# Mutating a nanobody against the PCI domain of a CSN12 homolog

The target was the PCI domain of the Protein CSN12 homolog from *Yarrowia lipolytica*.

Target sequence: CTYSYYRGVLSLMDDDVEQAQNWLTQALNQCFYKSTDNQELILLHLIPVQFLMTNQVPSKAVWEKFPRLHTVYHQMLTALLRGDVLSFDKAVTQRRSLFVKKYLYLAVEKMRVFVFEKLFYRVFLAKDKATRITIDDYQAAAKLVGVDVSPDFLEATVSNMIYHDRLKGYISRERHTVVLRAEGA

Starting nanobody (VHH), numbered sequentially along the chain: EVQLQASGGGLVQAGGSLRLSCAASGRTFSIIATAWFRQAPGKEREFVTAIFRSTGSTSYTDSVKGRFTISRDNAKNTVYLEMNSLKPEDTAVYYCATTTNPFILDKLTLENLQYWGQGTQVTVSS

In silico complex, binder last:
Amino acid sequence: CTYSYYRGVLSLMDDDVEQAQNWLTQALNQCFYKSTDNQELILLHLIPVQFLMTNQVPSKAVWEKFPRLHTVYHQMLTALLRGDVLSFDKAVTQRRSLFVKKYLYLAVEKMRVFVFEKLFYRVFLAKDKATRITIDDYQAAAKLVGVDVSPDFLEATVSNMIYHDRLKGYISRERHTVVLRAEGA
Amino acid sequence: EVQLQASGGGLVQAGGSLRLSCAASGRTFSIIATAWFRQAPGKEREFVTAIFRSTGSTSYTDSVKGRFTISRDNAKNTVYLEMNSLKPEDTAVYYCATTTNPFILDKLTLENLQYWGQGTQVTVSS
């Protein structure tokens, strides 16, 4: 348990999320079941890692068993699932010292792109599943939730999502428009 | 990715015993829990028993309590189901399944199990 946990934390220090998942999951499986404090520490690191690898978030049962993990993560995960960038950034900032001290800050920062993915999906739904959404549309939606982002940032973010096959479509840079396949992202 | 191989089924007389095996391969370190489900002809797949890897916690459907025992051999990446005092109503195809989701702490359902083995037939004659 202890060895696997520290190998997992070391992997996070090296920004190797996949290896972190492997070691932290092994640590959890090796942990004595009555050692709630040890389980909590392993899960503190595993929650963002598991999300990055699998999009899984903790269940109600996890929050009931580990209320301190709820205090750390529930606000930011709720904001993430809503596409609420401002609330997500606020939750991370409020806990910045903890995330830096525990070598979690880089992992948590990687989660931010998924907040935008959820926001873009909400724009898609708000546009009645339109296949053509302008960068101005995305910028306007971001502004409504309190986020002032440049068109260049939005184009880069959407391009990255397309490259990683998380969004199906392409960008017309001439028209500043994202052209989506009928399935959406 | 996890692959499961269920084995050990067969034909047995009422009151008899069988031992089923669920051998795991692939990314077995990620397995959080293993369950057995069964499906009788014309019926839906139903929960039989489960074991959680970290806690060793086991659960059983009421109809098999006291007769069935689930156990785990981590060295062999194999979960066993010891079935004793078998009844004709235990006749079914038995499936093992796993989840790699560390956030499932209590109840294993058809929806939250990710990897399924092929079934093994258990037939209990009267």
């Amino acid at each position: 348990c202890t060895y696997s946990y520290y190998r997992g934390v070391l992997s996070l220090m090296d920004d190797d999320v996949e290896q972190a998942q492997n070691w932290l999951t092994q640590a959890l499986n090796q942990c004595f079941y009555k050692s709630t404090d040890n389980q909590e520490l392993i899960l503190l690191h595993l929650i963002p890692v598991q999300f990055l690898m699998t999009n899984q978030v903790p269940s109600k049962a996890v929050w009931e068993k580990f209320p301190r993990l709820h205090t750390v993560y529930h606000q930011m995960l709720t904001a993430l699932l809503r596409g609420d960038v401002l609330s997500f950034d606020k939750a991370v900032t409020q806990r910045r010292s903890l995330f830096v001290k525990k070598y979690l800050y880089l992992a948590v920062e990687k989660m931010r792109v998924f907040v935008f993915e959820k926001l873009f999906y909400r724009v898609f739904l708000a546009k009645d599943k339109a296949t053509r959404i302008t960068i101005d549309d995305y910028q306007a939606a971001a502004k409504l939730v309190g986020v002032d982002v440049s068109p260049d940032f939005l184009e880069a973010t959407v391009s990255n999502m397309i490259y990683h096959d998380r969004l199906k479509g392409y960008i017309s840079r001439e028209r500043h428009t994202v052209v989506l396949r009928a399935e959406g992202a | 990715e996890v692959q499961l191989q269920a084995s050990g089924g067969g034909l047995v007389q009422a009151g008899g015993s069988l031992r089923l095996s669920c051998a795991a391969s692939g990314r077995t370190f990620s397995i959080i829990a293993t369950a057995w489900f069964r499906q009788a002809p014309g019926k839906e797949r139903e929960f039989v028993t489960a074991i959680f890897r970290s806690t060793g916690s086991t659960s059983y459907t009421d109809s098999v309590k006291g007769r069935f025992t689930i156990s785990r051999d981590n060295a062999k990446n194999t979960v066993y189901l010891e079935m004793n005092s078998l009844k004709p109503e235990d006749t079914a195809v038995y499936y093992c399944a796993t989840t790699t989701n560390p956030f499932i702490l209590d109840k294993l359902t058809l929806e939250n199990l990710q990897y399924w083995g092929q079934g093994t037939q258990v037939t209990v004659s009267s």

The structures and binding outcomes described here were all predicted by computation, and none was measured.

## Step 1: I31S

The CDR1 mutation I31S was predicted to bind more weakly than the parent sequence, at this point the starting nanobody. Binder I31 had made a backbone hydrogen bond to N29, on a helix of the target, whereas the serine variant could not be placed on the target with confidence. Serine has the same backbone groups, so that contact alone did not explain the result. The larger, branched side chain may have helped hold the loop in shape. The mutation was discarded.

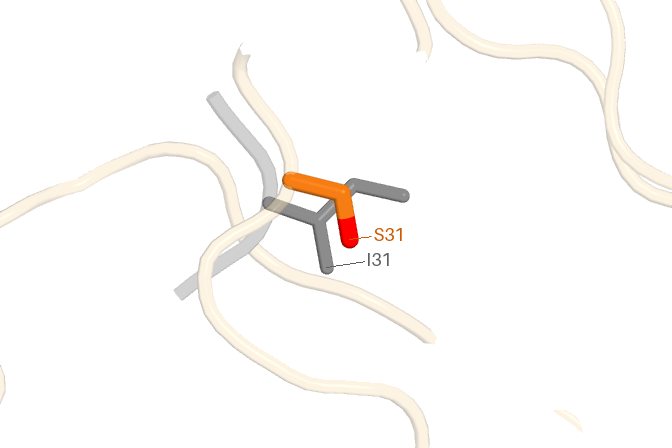
Close-up of I31S, with no target residue near enough to be drawn; in the close-ups, old side chains are gray, new ones orange and target residues blue. Here and below, any dashes link polar atoms that lie close in one sampled model; the discussion ignores those that don't recur across predictions.

## Step 2: S30L, R53Q, P102Y

With S30L, R53Q and P102Y together, the nanobody was predicted to bind much more weakly, and its position on the target became uncertain. In the parent, S30 of CDR1 had only grazed target T25 and N29, R53 of CDR2 had rested against N29, and P102 of CDR3 had sat against target L46 and Q50.

Proline offers a compact nonpolar surface and restricts the backbone, while tyrosine is bulkier and allows the loop more freedom. That made P102Y a plausible culprit, although its effect could not be separated from the others. None was kept.

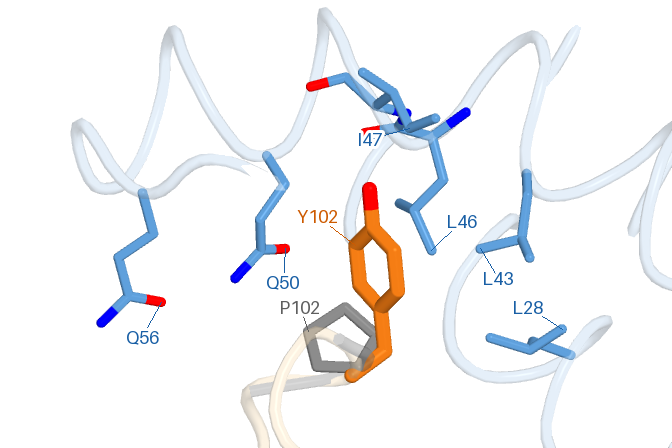
P102Y beside target L28, L43, L46, I47, Q50 and Q56.

## Step 3: T55K, T100H, N101M

The combination of T55K in CDR2 with T100H and N101M in CDR3 was also predicted to bind far more weakly. Binder T55 had lain against Y33 in a target loop, T100 had brushed target Q50, and N101 had contacted target Q56. No reliable binding arrangement emerged for the variant.

Each mutation put a longer or bulkier side chain in place of a small polar one. Crowding was therefore a possible cause, but it could not be traced to one position. The parent stayed as it was.

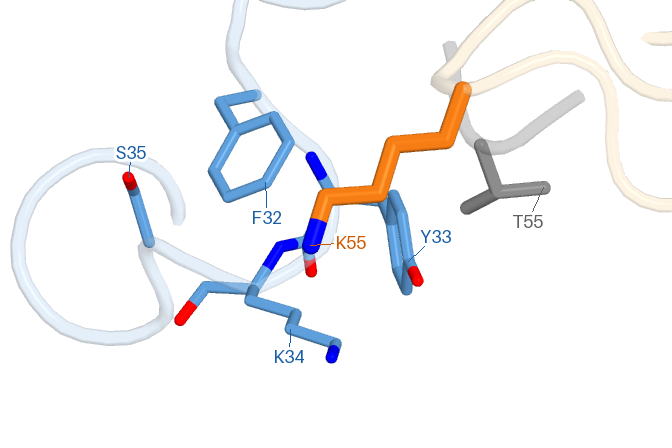
T55K near target F32, Y33, K34 and S35, with the variant superimposed on the parent's pose.

## Step 4: F29D, P102R, F103L

A variant carrying F29D, P102R and F103L was predicted to bind much more weakly and was dropped. Its placement was unreliable, so only the parent's contacts offered clues. Binder F29 had covered target N22 and Q26 and made a backbone hydrogen bond to target N29. In CDR3, next to P102, F103 had nestled among target I47, Q50, Q56, V57, P58 and V62, with a backbone hydrogen bond to S59.

These mutations put charges where nonpolar side chains had met the target and shrank the residue with the most extensive contacts. Burying a charge without a partner is costly, and a smaller side chain can leave a gap. Either or both may have contributed.

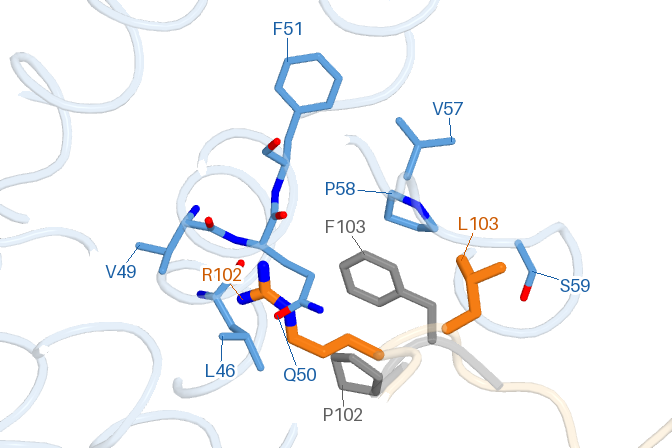
F103L and P102R, superimposed on the parent's pose, with target L46, Q50, V57, P58 and S59 among the surrounding residues.

## Step 5: R27T, N101Y

Pairing R27T with N101Y gave a nanobody predicted to bind more weakly. R27 in CDR1 had hydrogen-bonded to target N22, and N101 in CDR3 had rested against target Q56. Threonine probably lacked arginine's reach, and tyrosine may have been too large for the space beside Q56. The model did not settle on a trustworthy complex, so neither idea could be checked. Both mutations were set aside.

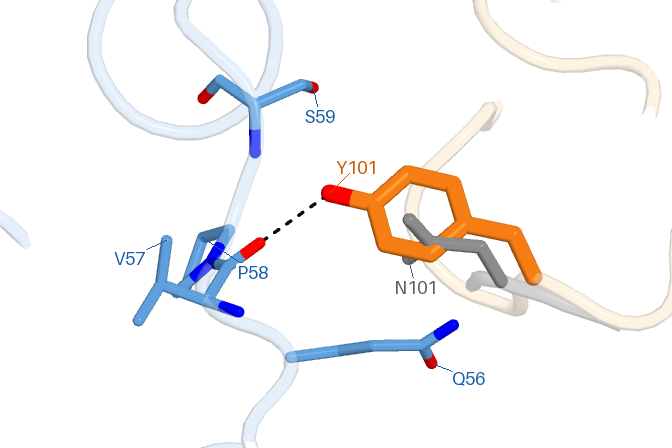
N101Y alongside target Q56, V57, P58 and S59.

## Step 6: S30R

S30R was predicted to bind about as tightly as the parent sequence. Where the binder's serine had hardly reached target T25 and N29, the arginine formed hydrogen bonds to target Q21 and N22. However, binder R27 lost its own hydrogen bond to N22, and binder L105 lost contact with target K65.

The gains and losses appeared to cancel, with one arginine taking over from another at N22. Position 30 could evidently accommodate a long side chain, but the mutation was not carried forward.

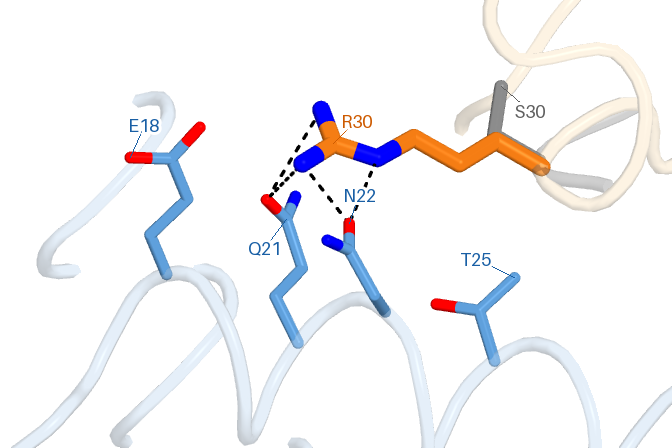
S30R with target E18, Q21, N22 and T25.

## Step 7: L105I, L113V

The CDR3 mutations L105I and L113V were together predicted to bind more tightly. Binder I105 lay against the same helical target residues as the leucine had, namely A61, V62 and K65. Position 113 had no consistent contact with the target before or after. Elsewhere, binder F103 gained a contact with target L43.

Isoleucine and valine both branch closer to the backbone than leucine, which may have adjusted CDR3 and seated F103 a little differently. The contacts changed too little to give a firm explanation or to credit either mutation. This variant became the parent sequence.

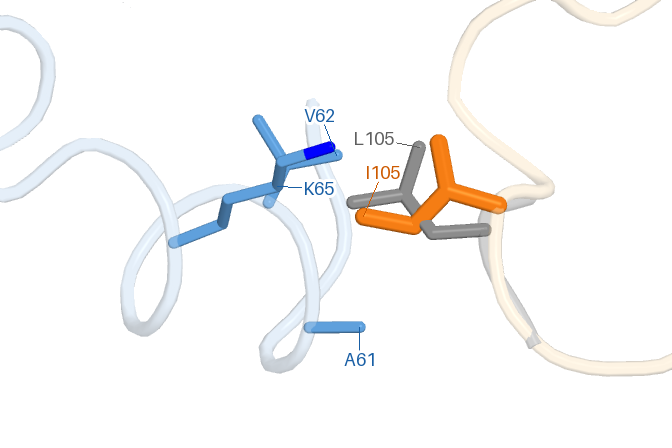
L105I against target A61, V62 and K65.

## Step 8: F29I, S30F, I32Q

Adding F29I, S30F and I32Q in CDR1 produced a variant predicted to bind more tightly than the new parent. Binder I29 gave up the phenylalanine's contact with target N22 but retained the contact with Q26 and the backbone hydrogen bond to target N29. F30 spread across target Q21, N22 and T25, a surface the serine had left largely uncovered. Binder Q32 hydrogen-bonded to N29, which the isoleucine had only skimmed.

There were losses too. Binder I31 no longer hydrogen-bonded to target N29, S54 moved off that residue, and F103 lost its contact with target L43.

An aromatic ring can lie over the carbon portions of polar side chains, and a glutamine amide is a natural partner for asparagine. These matches probably outweighed the losses, although the step did not separate them. All three mutations were carried forward.

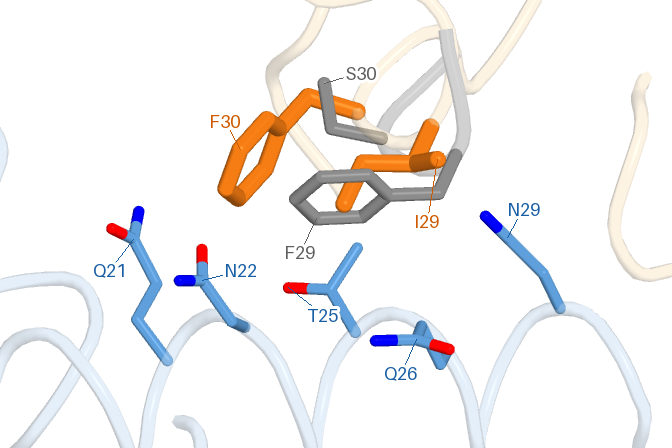
F29I and S30F along target Q21, N22, T25, Q26 and N29.

## Step 9: F30Y

The single mutation F30Y was predicted to weaken binding. The binder's tyrosine still touched target T25 but lost the phenylalanine's contacts with Q21 and N22.

Since the only difference was a hydroxyl, its added length or its need for a hydrogen-bonding partner probably shifted the ring. Polar groups were not excluded here altogether, as the flexible arginine in step 6 had found partners. A rigid ring has fewer ways to adjust. The parent kept F30.

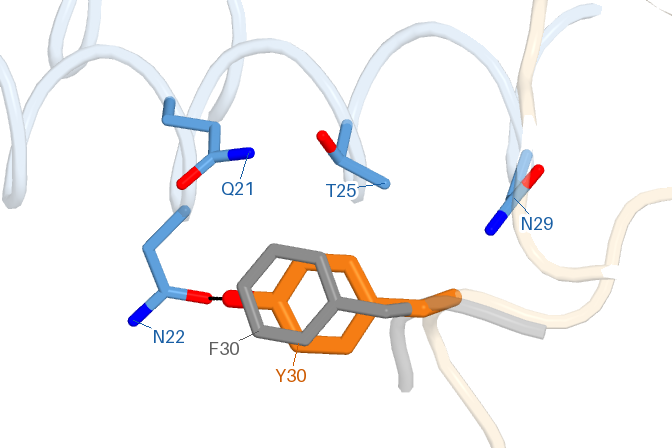
F30Y next to target Q21, N22, T25 and N29.

## Step 10: F30S, Q32I

With F30S and Q32I, which restored the starting residues at both positions, the nanobody was predicted to bind more weakly. Binder S30 lost the ring's coverage of target Q21, N22 and T25 and made only glancing contact with T25 and N29. I32 could not replace glutamine's hydrogen bond to target N29. The backbone hydrogen bond from binder I31 to N29 returned, but apparently did not compensate.

Because I29 was still present, F29I alone seemed insufficient to explain step 8. The benefit depended on F30, Q32 or both, and both stayed in the parent.

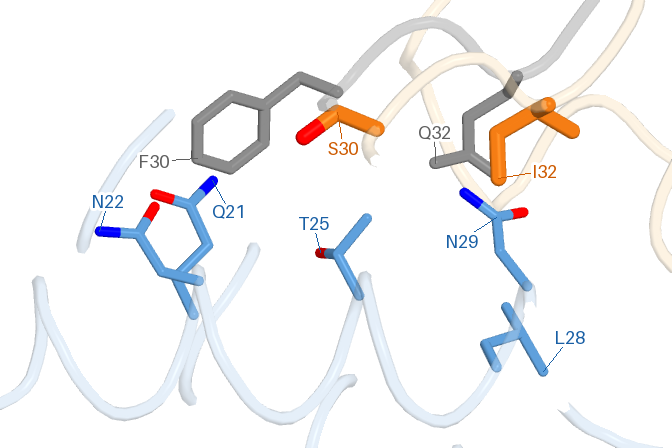
F30S and Q32I facing target Q21, N22, T25, L28 and N29.

## Step 11: T55S, F103A, I105T

Much weaker binding was predicted for T55S, F103A and I105T together, and the modelled placement was doubtful. Binder T55 had by now been in only marginal contact with target Y33 and K65. The CDR3 mutations affected more substantial contacts. Alanine removed the ring that had sat among target I47, V57, P58 and V62, and threonine put a smaller, polar side chain where I105 had met A61, V62 and K65.

Loss of nonpolar surface from CDR3 was the likeliest explanation. The variant was rejected.

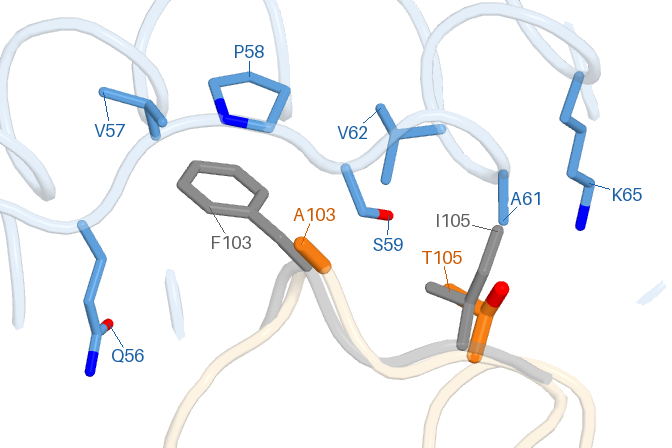
F103A and I105T, superimposed on the parent's pose, near target Q56, V57, P58, S59, A61, V62 and K65.

## Step 12: I31A, F103G

The I31A and F103G variant was predicted to bind far more weakly, with no dependable model of the complex. Binder I31 had scarcely touched target N29 in this parent, whereas F103 had retained its broad contacts. Glycine removed that side chain entirely and probably made CDR3 more flexible.

F103G was the obvious suspect, but step 1 had shown that shrinking residue 31 could be unfavorable by itself. Neither mutation was retained.

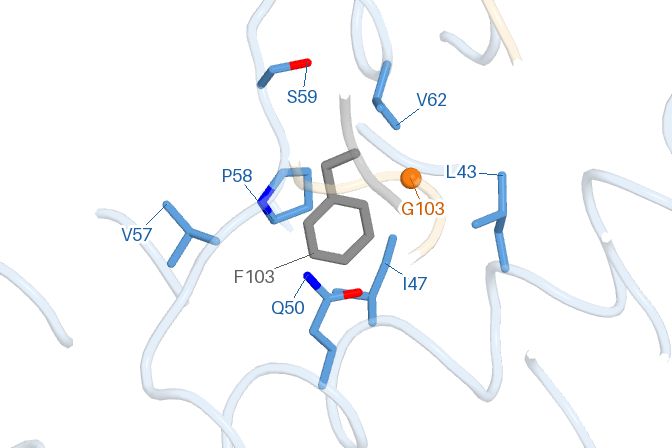
F103G amid target L43, I47, Q50, V57, P58, S59 and V62.

## Step 13: S54Y

S54Y, in CDR2, was predicted to bind much more tightly. In the parent, the binder's serine had contacted target L28. The tyrosine kept that contact, extended onto target Q39 and made a hydrogen bond with Q39 that involved the backbone. The neighboring binder residue T55 also settled against target K65.

As this was a single mutation, the predicted gain belonged to it. Tyrosine probably suited the site because it offered a broad ring to cover leucine and glutamine, along with the capacity to hydrogen-bond. The variant became the parent sequence.

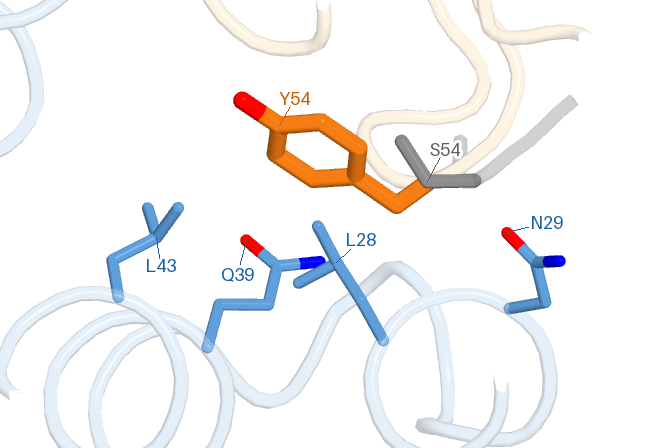
S54Y with target L28, N29, Q39 and L43.

## Step 14: T100S, F103L, D106N

The CDR3 mutations T100S, F103L and D106N were predicted to weaken binding sharply. Binder S100 only brushed target Q50 and Q56, little more than threonine had done, and N106 touched target A61 as aspartate had. L103 still contacted target Q50, V57 and P58 and hydrogen-bonded through the backbone with S59, but it lost I47, Q56 and V62. Binder Y54 gained a contact with target L43.

Leucine thus appeared unable to fill the space occupied by phenylalanine, despite being hydrophobic. Removing the charge at position 106 or the methyl at 100 may also have mattered. The parent was unchanged.

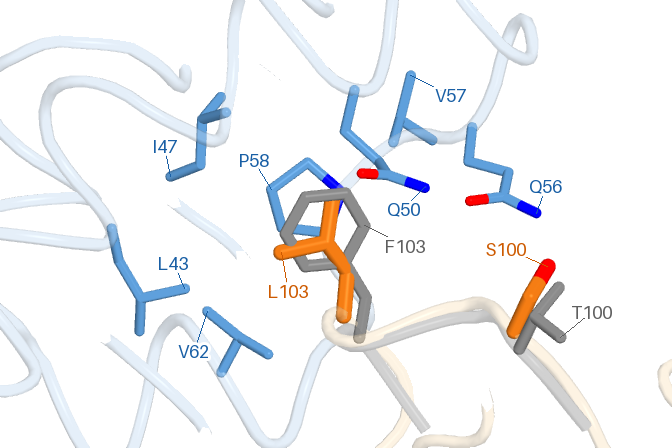
F103L and T100S near target L43, I47, Q50, Q56, V57, P58 and V62.

## Step 15: T55F, G56A

With T55F and G56A in CDR2, the nanobody was predicted to bind far more weakly. Binder F55 kept threonine's contact with target K65 and added Q39 and F66. A56 rested against target Y33, which glycine had only grazed. Meanwhile, binder Y54 lost its packing against Q39.

The new ring may have competed with Y54 for Q39, or alanine may have strained a turn that needed glycine's flexibility. In either case, additional contacts did not translate into tighter predicted binding, and both mutations were discarded.

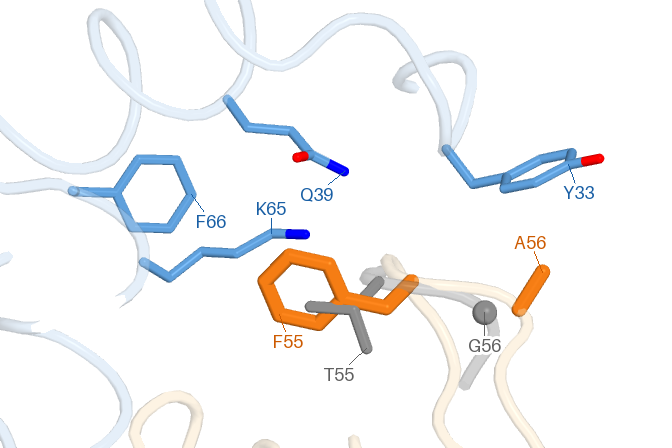
T55F and G56A beside target Y33, Q39, K65 and F66.

## The final design

The best design was the parent established in step 13, carrying F29I, S30F, I32Q, S54Y, L105I and L113V. It was predicted to bind much more tightly than the starting nanobody, and its interface was modelled with confidence.

Final sequence: EVQLQASGGGLVQAGGSLRLSCAASGRTIFIQATAWFRQAPGKEREFVTAIFRYTGSTSYTDSVKGRFTISRDNAKNTVYLEMNSLKPEDTAVYYCATTTNPFIIDKLTLENVQYWGQGTQVTVSS

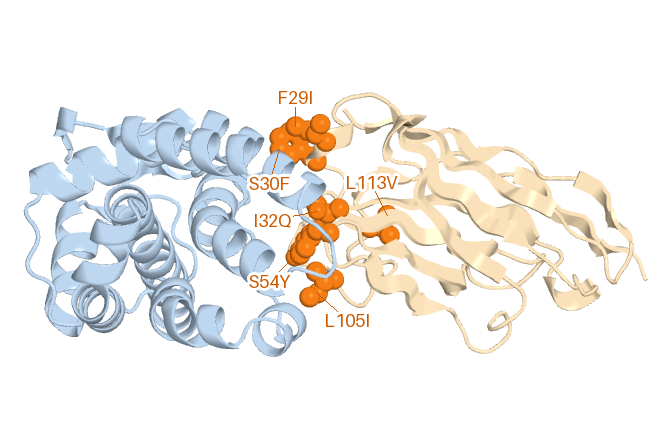
The whole final complex, with the target in pale blue, the binder in pale orange and the side chains that differ from the start as orange spheres.

## What the predictions favored at this target

In CDR3, the predictions favored a large aromatic side chain, F103, among target I47, Q50, Q56, V57, P58 and V62. It was flanked by a compact P102 against target L46 and Q50, and a branched nonpolar I105 against A61, V62 and K65. Every variant that shrank F103 or replaced P102 was predicted to bind much more weakly, although each also carried other mutations.

In CDR2, the clearest single gain came from tyrosine at 54, against target L28 and Q39. Small residues at 55 and 56 appeared to suit it best.

In CDR1, the favored arrangement placed phenylalanine at 30 over target Q21, N22 and T25, while glutamine at 32 and the backbone of residue 29 hydrogen-bonded to target N29.

The predictions argued against serine at binder position 31 and against tyrosine in place of F30. Less directly, they disfavored charges at the nonpolar contacts, bulkier residues at 101, and new contacts gained at the expense of existing ones.